Editing a minibinder against the methyltransferase RsmD

A tryptophan, the only one in the target sequence, sits on a strand at the site explored here. The target is RsmD, a 16S rRNA guanine methyltransferase from a marine metagenome, and the binder is a helical protein of 77 residues.

Target: MGAIGQDLIGAHVLDLFAGSGALGLEALSRGASSVVFVERSRRALATLRANVQLLDAESRVTVIANDATSFAKSLTSGAYDLALADPPYGRGLASYLIEIFRKSEFASQLWVEHPRTDLMPEFPGLRQRKYGHTVISIVEANP

Starting binder: DEAEREFKKFLKEFKKEFKKDGFSESEYREFSREFSRAFRFIMILFGDDDDESKDLSEAFILMRLMYLNLLRQKKRR

Folding the sequences together gives this model.
Amino acid sequence: MGAIGQDLIGAHVLDLFAGSGALGLEALSRGASSVVFVERSRRALATLRANVQLLDAESRVTVIANDATSFAKSLTSGAYDLALADPPYGRGLASYLIEIFRKSEFASQLWVEHPRTDLMPEFPGLRQRKYGHTVISIVEANP
Amino acid sequence: DEAEREFKKFLKEFKKEFKKDGFSESEYREFSREFSRAFRFIMILFGDDDDESKDLSEAFILMRLMYLNLLRQKKRR
């Protein structure tokens, strides 16, 4: 039983720190209704757009050339069903994104990948799943 | 554990294709690192339950296509 599988069908997904689009495009293949990708790197944006075209996903995808945390700060509560983030390591971006989410709850759930060594905020709503050196931190919006 | 063994097998097979396309060992290491992070995230997020083998195959194909497209862009330059 996948942690998110059933909730994904028909979902409006936000892929912060999109890179090549692997996470968001996989969500589409598994039944997500739409994905918004946020990526600031010109090289990564070129790859992302090419991958979207290769998979014929253009009608379900929006690509935003922007900084992921700046974009997340601009969001209102409940903007998305699911937010996914795989930020670069070593800059505190995972914990920062979680703090942004705690303030605005811009999605029903936020899933953030980070190494075990990241310093994370401590609060009862933070759940974690571990796989080797990697941690997925999960925060749900309050109803 | 089985998923990680299959992942390493996939990477080994993919490496042969990667090198046939003219990429260096360091380029493979960079790709392999990125793919490994995405794989773990995908397996935790999507790769549950009864048909893990099928899920792995689909995820690997999608990711392989995305990275081969990136590698094609390199050859154009």
């Amino acid at each position: 039983m996948g942690a998110i599988g059933q909730d994904l069908i028909g979902a409006h997904v936000l892929d912060l720190f999109a890179g090549s689009g692997a996470l968001g495009l996989e969500a589409l293949s598994r039944g997500a209704s739409s994905v918004v990708f946020v990526e600031r790197s010109r090289r990564a944006l070129a790859t992302l757009r090419a991958n979207v075209q290769l998979l014929d996903a253009e009608s379900r995808v929006t690509v935003i050339a922007n900084d992921a945390t700046s974009f997340a700060k601009s969001l209102t509560s409940g903007a998305y069903d699911l937010a996914l983030a795989d930020p670069p390591y070593g800059r505190g971006l995972a914990s920062y994104l979680i703090e942004i989410f705690r303030k605005s709850e811009f999605a029903s759930q936020l899933w953030v990948e980070h190494p075990r060594t990241d310093l994370m905020p401590e609060f009862p709503g933070l759940r974690q799943r571990k796989y080797g050196h990697t941690v997925i931190s999960i925060v749900e919006a309050n109803p | 554990d089985e998923a990680e063994r299959e992942f390493k097998k996939f990477l080994k097979e993919f490496k042969k294709e990667f090198k046939k396309d003219g990429f260096s060992e360091s380029e493979y290491r960079e790709f392999s690192r990125e793919f490994s992070r995405a794989f773990r995230f995908i397996m935790i997020l999507f790769g549950d339950d009864d048909d893990e083998s099928k899920d792995l195959s689909e995820a690997f194909i999608l990711m392989r296509l995305m990275y081969l497209n990136l590698l094609r862009q390199k050859k154009r330059r």

Nothing here is measured: structures and binding outcomes alike are computed. Each mutant is made from, and compared with, the best design so far, called the incumbent. Edits always refer to the binder, which starts without a reliable pose on the target.

Mutant 1. What happens with E4W + I44M + L45E? Binder position 4 lies in the first helix and the other two in the second, all without dependable contacts. Result: predicted affinity is lower. The mutant has no trustworthy pose either, so the structure offers no explanation.

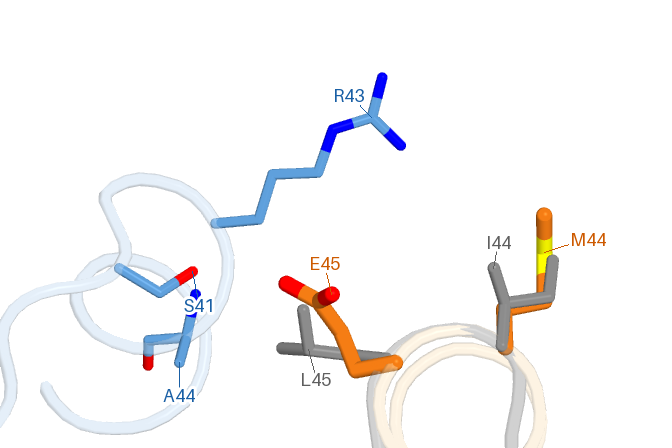
L45E and I44M near target S41, R43 and A44, with the old binder laid onto the new pose (old side chains gray, new ones orange, target residues blue). In every panel, a dashed line is a polar contact in that particular model; the text follows the consensus of the predictions, so the two can differ.

Mutant 2. Does Y67F matter? The edit removes a hydroxyl from a third-helix tyrosine with no established partner. Result: predicted binding is about the same. The placement remains uncertain, and the starting design stays.

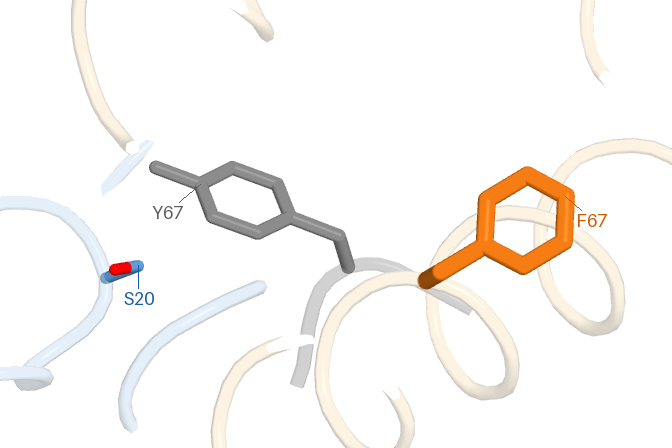
Y67F beside target S20.

Mutant 3. How does F46L fare? It swaps a second-helix aromatic ring, whose contacts are still unknown, for a smaller branched chain. Result: the edit is expected to hurt. Losing nonpolar surface may matter, but without a firm pose that is a guess.

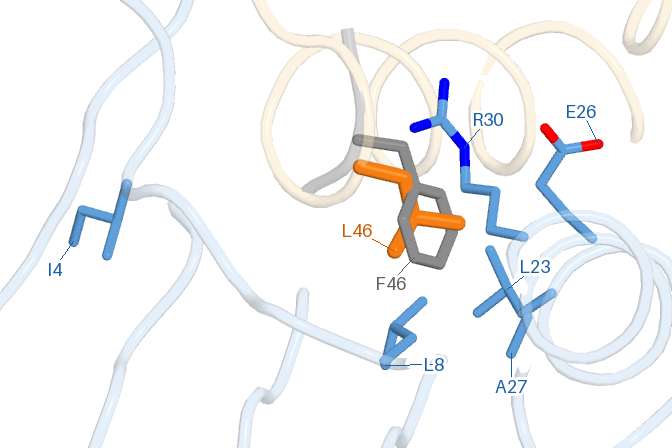
F46L among target I4, L8, L23, E26, A27 and R30.

Mutant 4. What about R40D + D55V? This reverses a charge in the second helix and removes one in the third, neither with known contacts. Result: the mutant is predicted to bind better and becomes the incumbent. A credible pose appears, in which binder D40 rests against target Y131 and T134 and hydrogen-bonds to T134, while binder V55 leans on target R30. Either edit could be responsible.

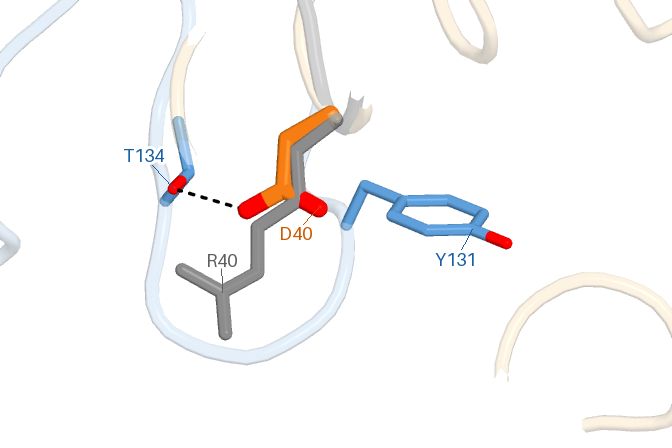
R40D beside target Y131 and T134.

Mutant 5. What follows from D40Y + F46N + Q73Y? D40 holds the contacts just described, F46 lies against target I4, L8, E26 and R30, and third-helix Q73 hydrogen-bonds to target T47. Result: predicted affinity drops. The pose becomes unreliable. A polar asparagine plausibly suits the partly greasy surroundings of position 46 poorly, though both new tyrosines are suspects too.

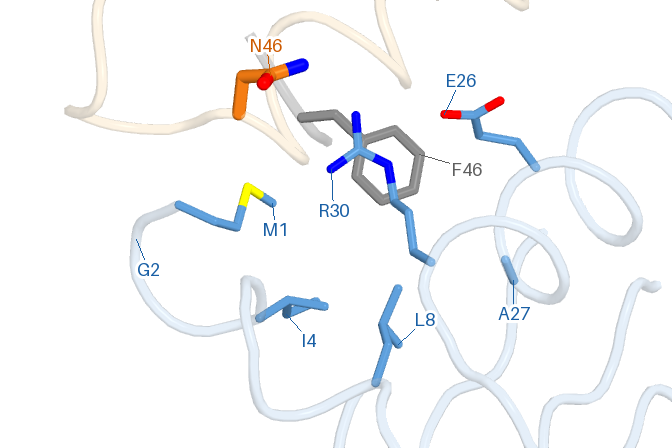
F46N near target I4, L8, E26 and R30.

Mutant 6. How does the loop between the second and third helices respond to D49Y? The aspartate touches target M1 and G2. Result: this mutant is predicted to bind worse. It has no dependable pose. A bulky ring may be awkward in this turn, but the contacts do not establish why.

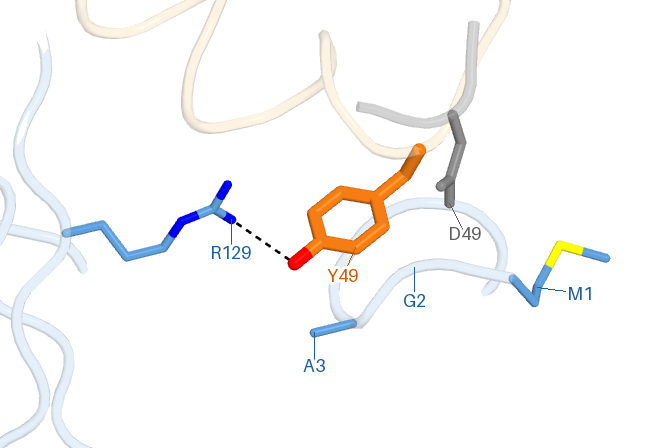
D49Y near target M1, G2, A3 and R129.

Mutant 7. What does L45K + L62F do? Binder L45 nestles against target I4, L84 and W111, with backbone hydrogen bonds to A3 and I4. In the third helix, L62 meets target A22 and L25. Result: predicted affinity is much lower. No convincing pose survives. Burying a lysine's charge is probably costly, and the larger phenylalanine could add crowding.

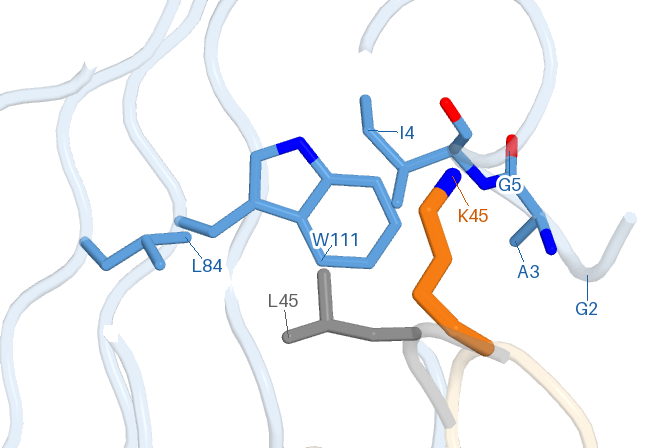
L45K, laid onto the incumbent's pose, near target I4, L84 and W111.

Mutant 8. And L45E alone? The same leucine, seated against target I4, L84 and W111, becomes an acid. Result: the edit is expected to hurt badly. The pose is again lost, this time through a single substitution. The likely reason is that these nonpolar neighbors cannot replace the water a charged group gives up on burial.

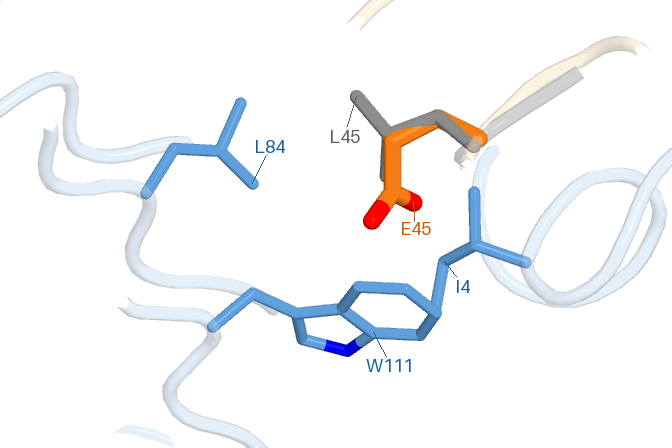
L45E, laid onto the incumbent's pose, beside target I4, L84 and W111.

Mutant 9. What comes of L45M + M66L? Along with that leucine, this changes a third-helix methionine touching target S20, G21, A22 and N51. Result: predicted affinity is higher, and both edits are kept. Binder M45 retains the packing on I4, L84 and W111 and the backbone bond to I4, while L66 contacts only A22 and N51. Methionine's flexible, uncharged chain seems to suit the patch, although the gain could belong to either edit.

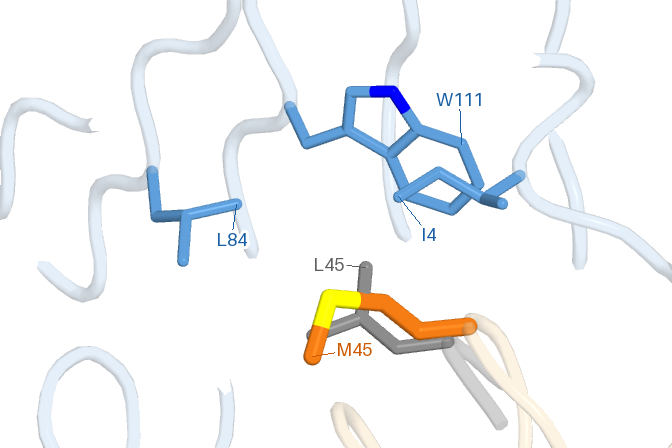
L45M against target I4, L84 and W111.

Mutant 10. How does I44M + E58K turn out? Binder I44 contacts target W111, R129, K130, Y131 and I136. Third-helix E58 forms a salt bridge with target R30 but sits near the like-charged E26. Result: the pair is expected to hurt. The model no longer places the binder reliably. Methionine may fit less snugly than a branched residue, or lysine may sit badly near R30; this mutant cannot separate the two.

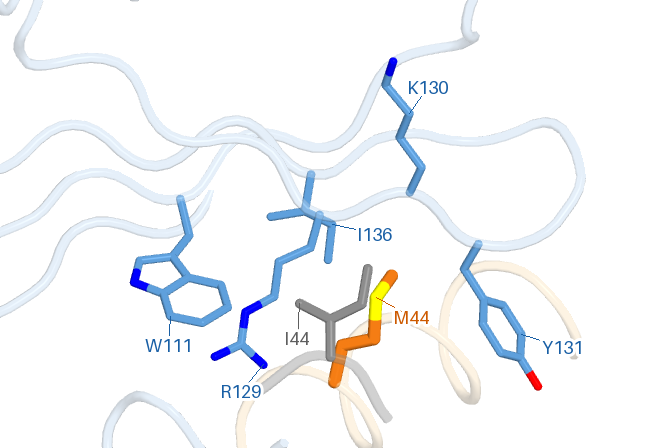
I44M among target W111, R129, K130, Y131 and I136.

Mutant 11. Does A59F make a difference? This third-helix alanine only grazes target E26. Result: the mutant is predicted to bind better and takes over as incumbent. The ring hardly touches E26 either, while binder V55 picks up packing on target R30. Direct contacts do not explain the gain, which might come from a shift in how the helix sits.

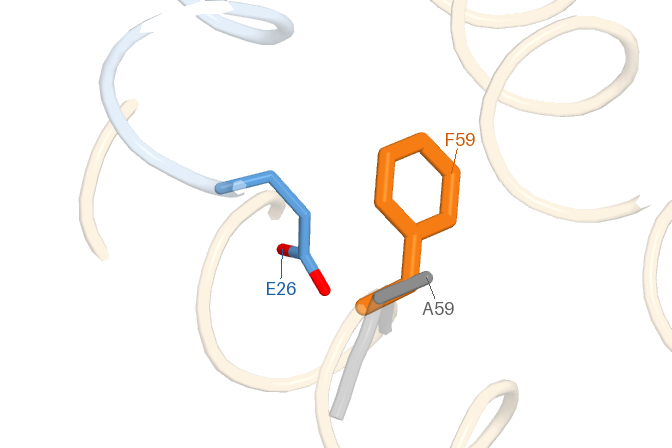
A59F near target E26.

Mutant 12. What is the effect of I44V + Q73M? In the incumbent, I44 lies on target R129, K130, Y131 and I136, and Q73 just brushes target A46, T47 and A50. Result: predicted affinity rises, so both edits carry forward. V44 reaches W111 along with R129 and I136, M73 settles onto all three of its neighbors, and binder F46 gains target G5. The smaller valine may seat more closely, and methionine may suit the small side chains opposite it better than an amide does.

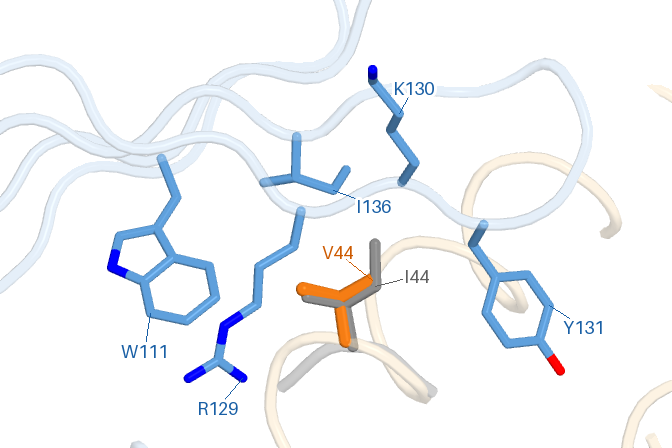
I44V among target W111, R129, K130, Y131 and I136.

Mutant 13. Where does D40R + F41I + D51N lead? D40 binds target Y131 and T134 but lies near the acidic E113. F41 touches target L23, L84, W111, E113 and I136, while binder D51, in the loop, has no lasting contact. Result: the trio is expected to help and becomes the incumbent. The restored R40 forms a salt bridge with E113 and keeps the hydrogen bond to T134. I41 holds L23, E113 and I136, and position 51 stays free. Elsewhere, binder R37 gains a bond to the backbone of target E113, and binder D48 loses a salt bridge to target R129. Turning repulsion into attraction is an appealing explanation, though no edit is isolated. The aspartate from mutant 4 is evidently dispensable here.

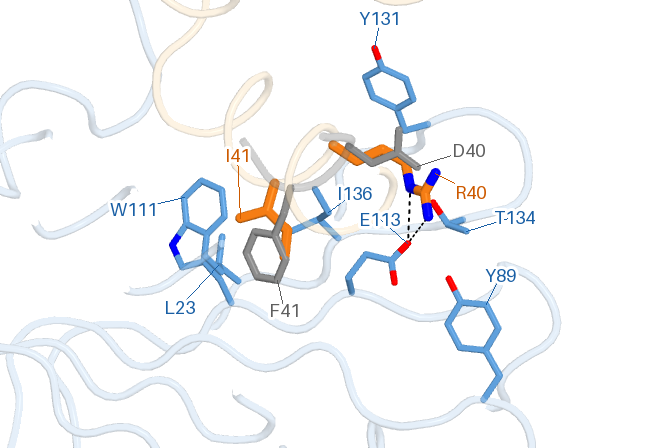
F41I and D40R near target L23, W111, E113, Y131, T134 and I136.

Mutant 14. What happens with E34D + D48T? Second-helix E34 packs against target G19 and S20, hydrogen-bonding to the serine's side chain and backbone. Loop residue D48 skims target G2. Result: predicted affinity falls. D34 keeps only a side-chain bond to S20 and sits near the acidic target D86, while T48 has no stable partner. Binder R37 also loses its bond to the E113 backbone. The shorter acid may lack the reach this loop requires.

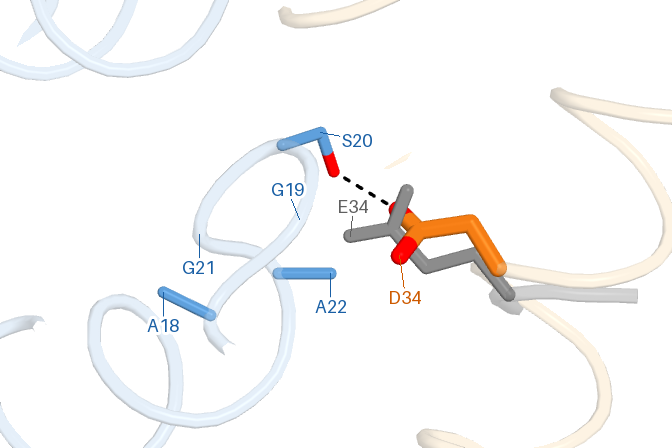
E34D beside the target segment from A18 to A22.

Mutant 15. What does E58R do by itself? The glutamate's partner is target R30, through a salt bridge. Result: predicted affinity barely moves, and the incumbent stays. R58 packs on R30 despite their like charges and hydrogen-bonds to the backbone of target S29. Binder V44 adds a backbone bond to target A3. These contacts may offset the lost bridge, which appears to be optional.

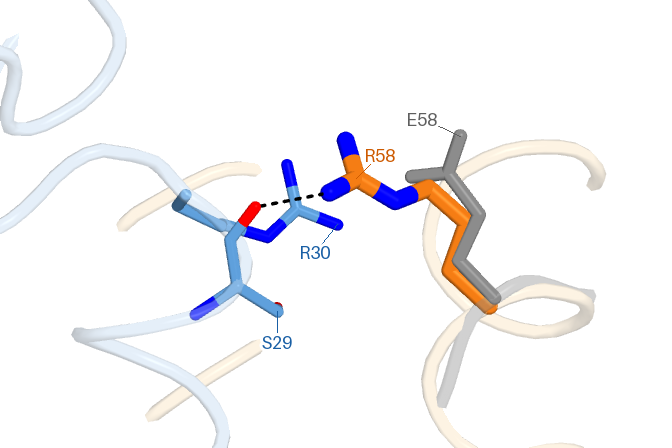
E58R beside target S29 and R30.

Mutant 16. How do E34D + E58R behave together? The two glutamates engage target G19 and S20, and target R30, respectively. Result: the mutant is predicted to bind worse. R58 again reaches S29. D34 keeps both kinds of bond to S20 but loses its packing and lies near D86, while binder R37 gives up its salt bridge and backbone bond to target E113. Since E58R alone is neutral, E34D is the likelier cause.

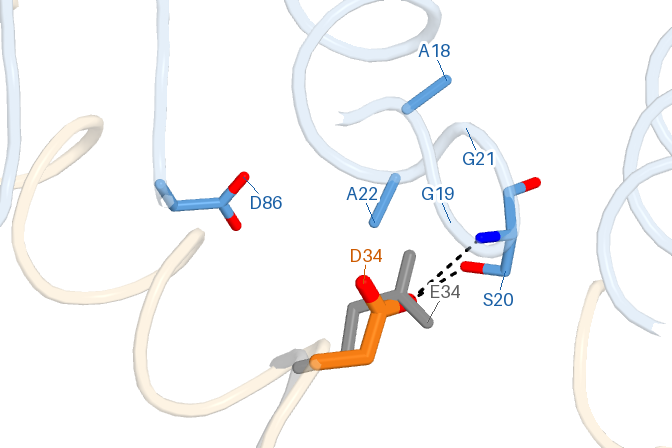
E34D near target G19, S20 and D86.

Mutant 17. What about I41Y + E58R + N69Q? I41 contacts target L23, E113 and I136, and E58 pairs with R30. Third-helix N69 hydrogen-bonds to target N51 and the A50 backbone, and touches L54. Result: the combination is expected to hurt. Y41 makes extra contacts, including bonds to the target backbone at A85, W111 and E113, but binder I42 and M45 lose packing on target L23 and L82. Q69 drops the bond to N51, and R58 sits near R30 without reaching S29. The tyrosine may displace its neighbors, or the longer amide may be misaligned.

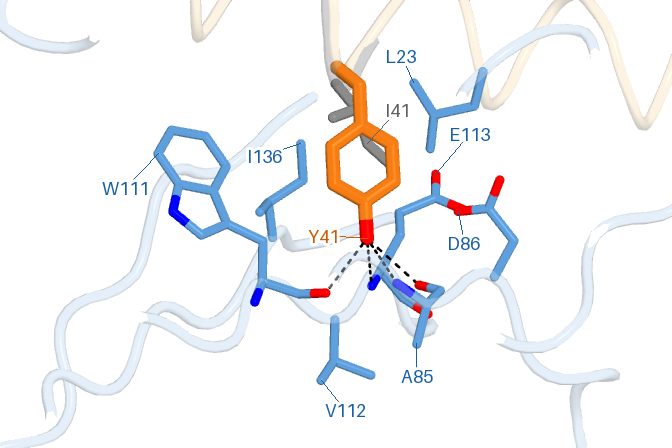
I41Y among target L23, A85, D86, W111, E113 and I136.

Mutant 18. Does D48T + D50E matter? In the binder's loop, D48 scarcely meets target G2 and D50 has no regular partner. Result: no real change in binding is predicted, so neither edit is kept. T48 merely grazes target Q6 and E50 stays unengaged, as one might expect for modest changes at the interface's edge.

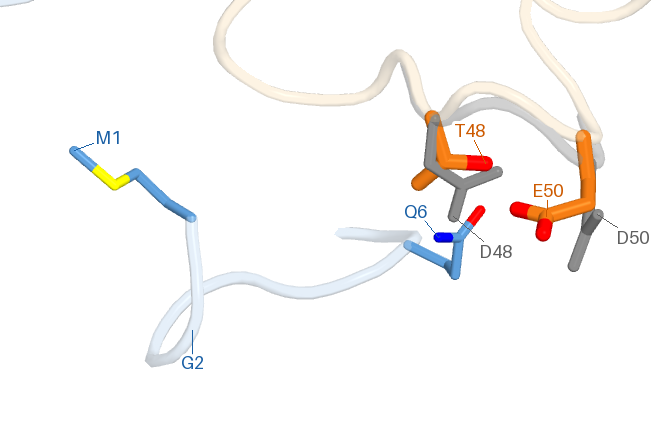
D48T and D50E near target M1, G2 and Q6.

Mutant 19. What does E34D do alone? It removes one methylene from the glutamate that lies against target G19 and S20. Result: predicted affinity is lower. D34 still hydrogen-bonds to S20, but all three mutants carrying it lose the packing, bring an acid close to target D86 and break binder R37's bond to the E113 backbone. Length therefore seems to matter here even when charge is conserved.

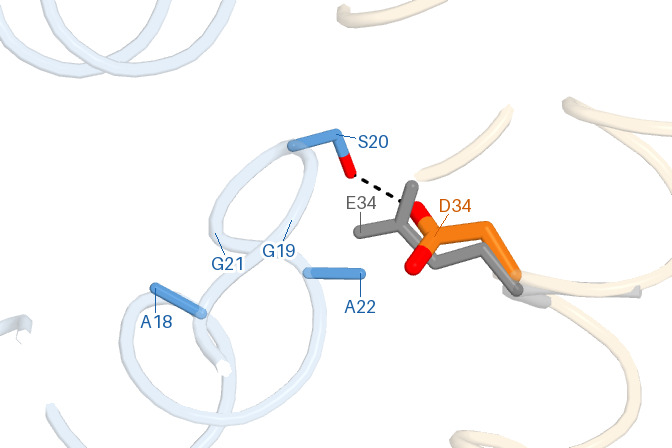
E34D beside target A18, G19, S20, G21 and A22.

The best design overall is mutant 13. It has a confidently modelled interface and is predicted to bind far better than the start. It carries F41I + I44V + L45M + D51N + D55V + A59F + M66L + Q73M, with position 40 back at its original arginine.

Final binder: DEAEREFKKFLKEFKKEFKKDGFSESEYREFSREFSRAFRIIMVMFGDDDNESKVLSEFFILMRLLYLNLLRMKKRR

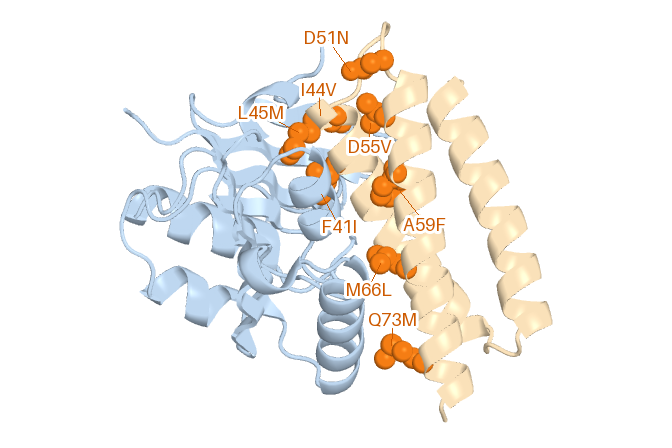
The final complex, with the target pale blue, the binder pale orange and side chains that differ from the start as orange spheres.

What does this target want? The predictions favor a second helix with a nonpolar center. Binder position 45 needs an uncharged, greasy side chain against target W111, with methionine in the best design. Compact branched residues at 41 and 44 cover target L23, I136 and W111, and F46 lies against target L8 and R30.

Beside that center, the models favor well-placed charges: a full-length glutamate at binder position 34 to reach target G19 and S20, and arginines at 37 and 40 to pair with target E113. The third helix adds nonpolar V55, L62, L66 and M73, with N69 hydrogen-bonding to target A50 and N51. Phenylalanine is favored at 59 despite little direct contact, and 58 accepts glutamate or arginine.

Above all, the predictions argue against a charge at binder position 45, and also against aspartate at 34 and tyrosine at 49. Methionine at 44, tyrosine at 41 and replacements for F46 deserve caution, although that evidence comes from combined edits or uncertain poses.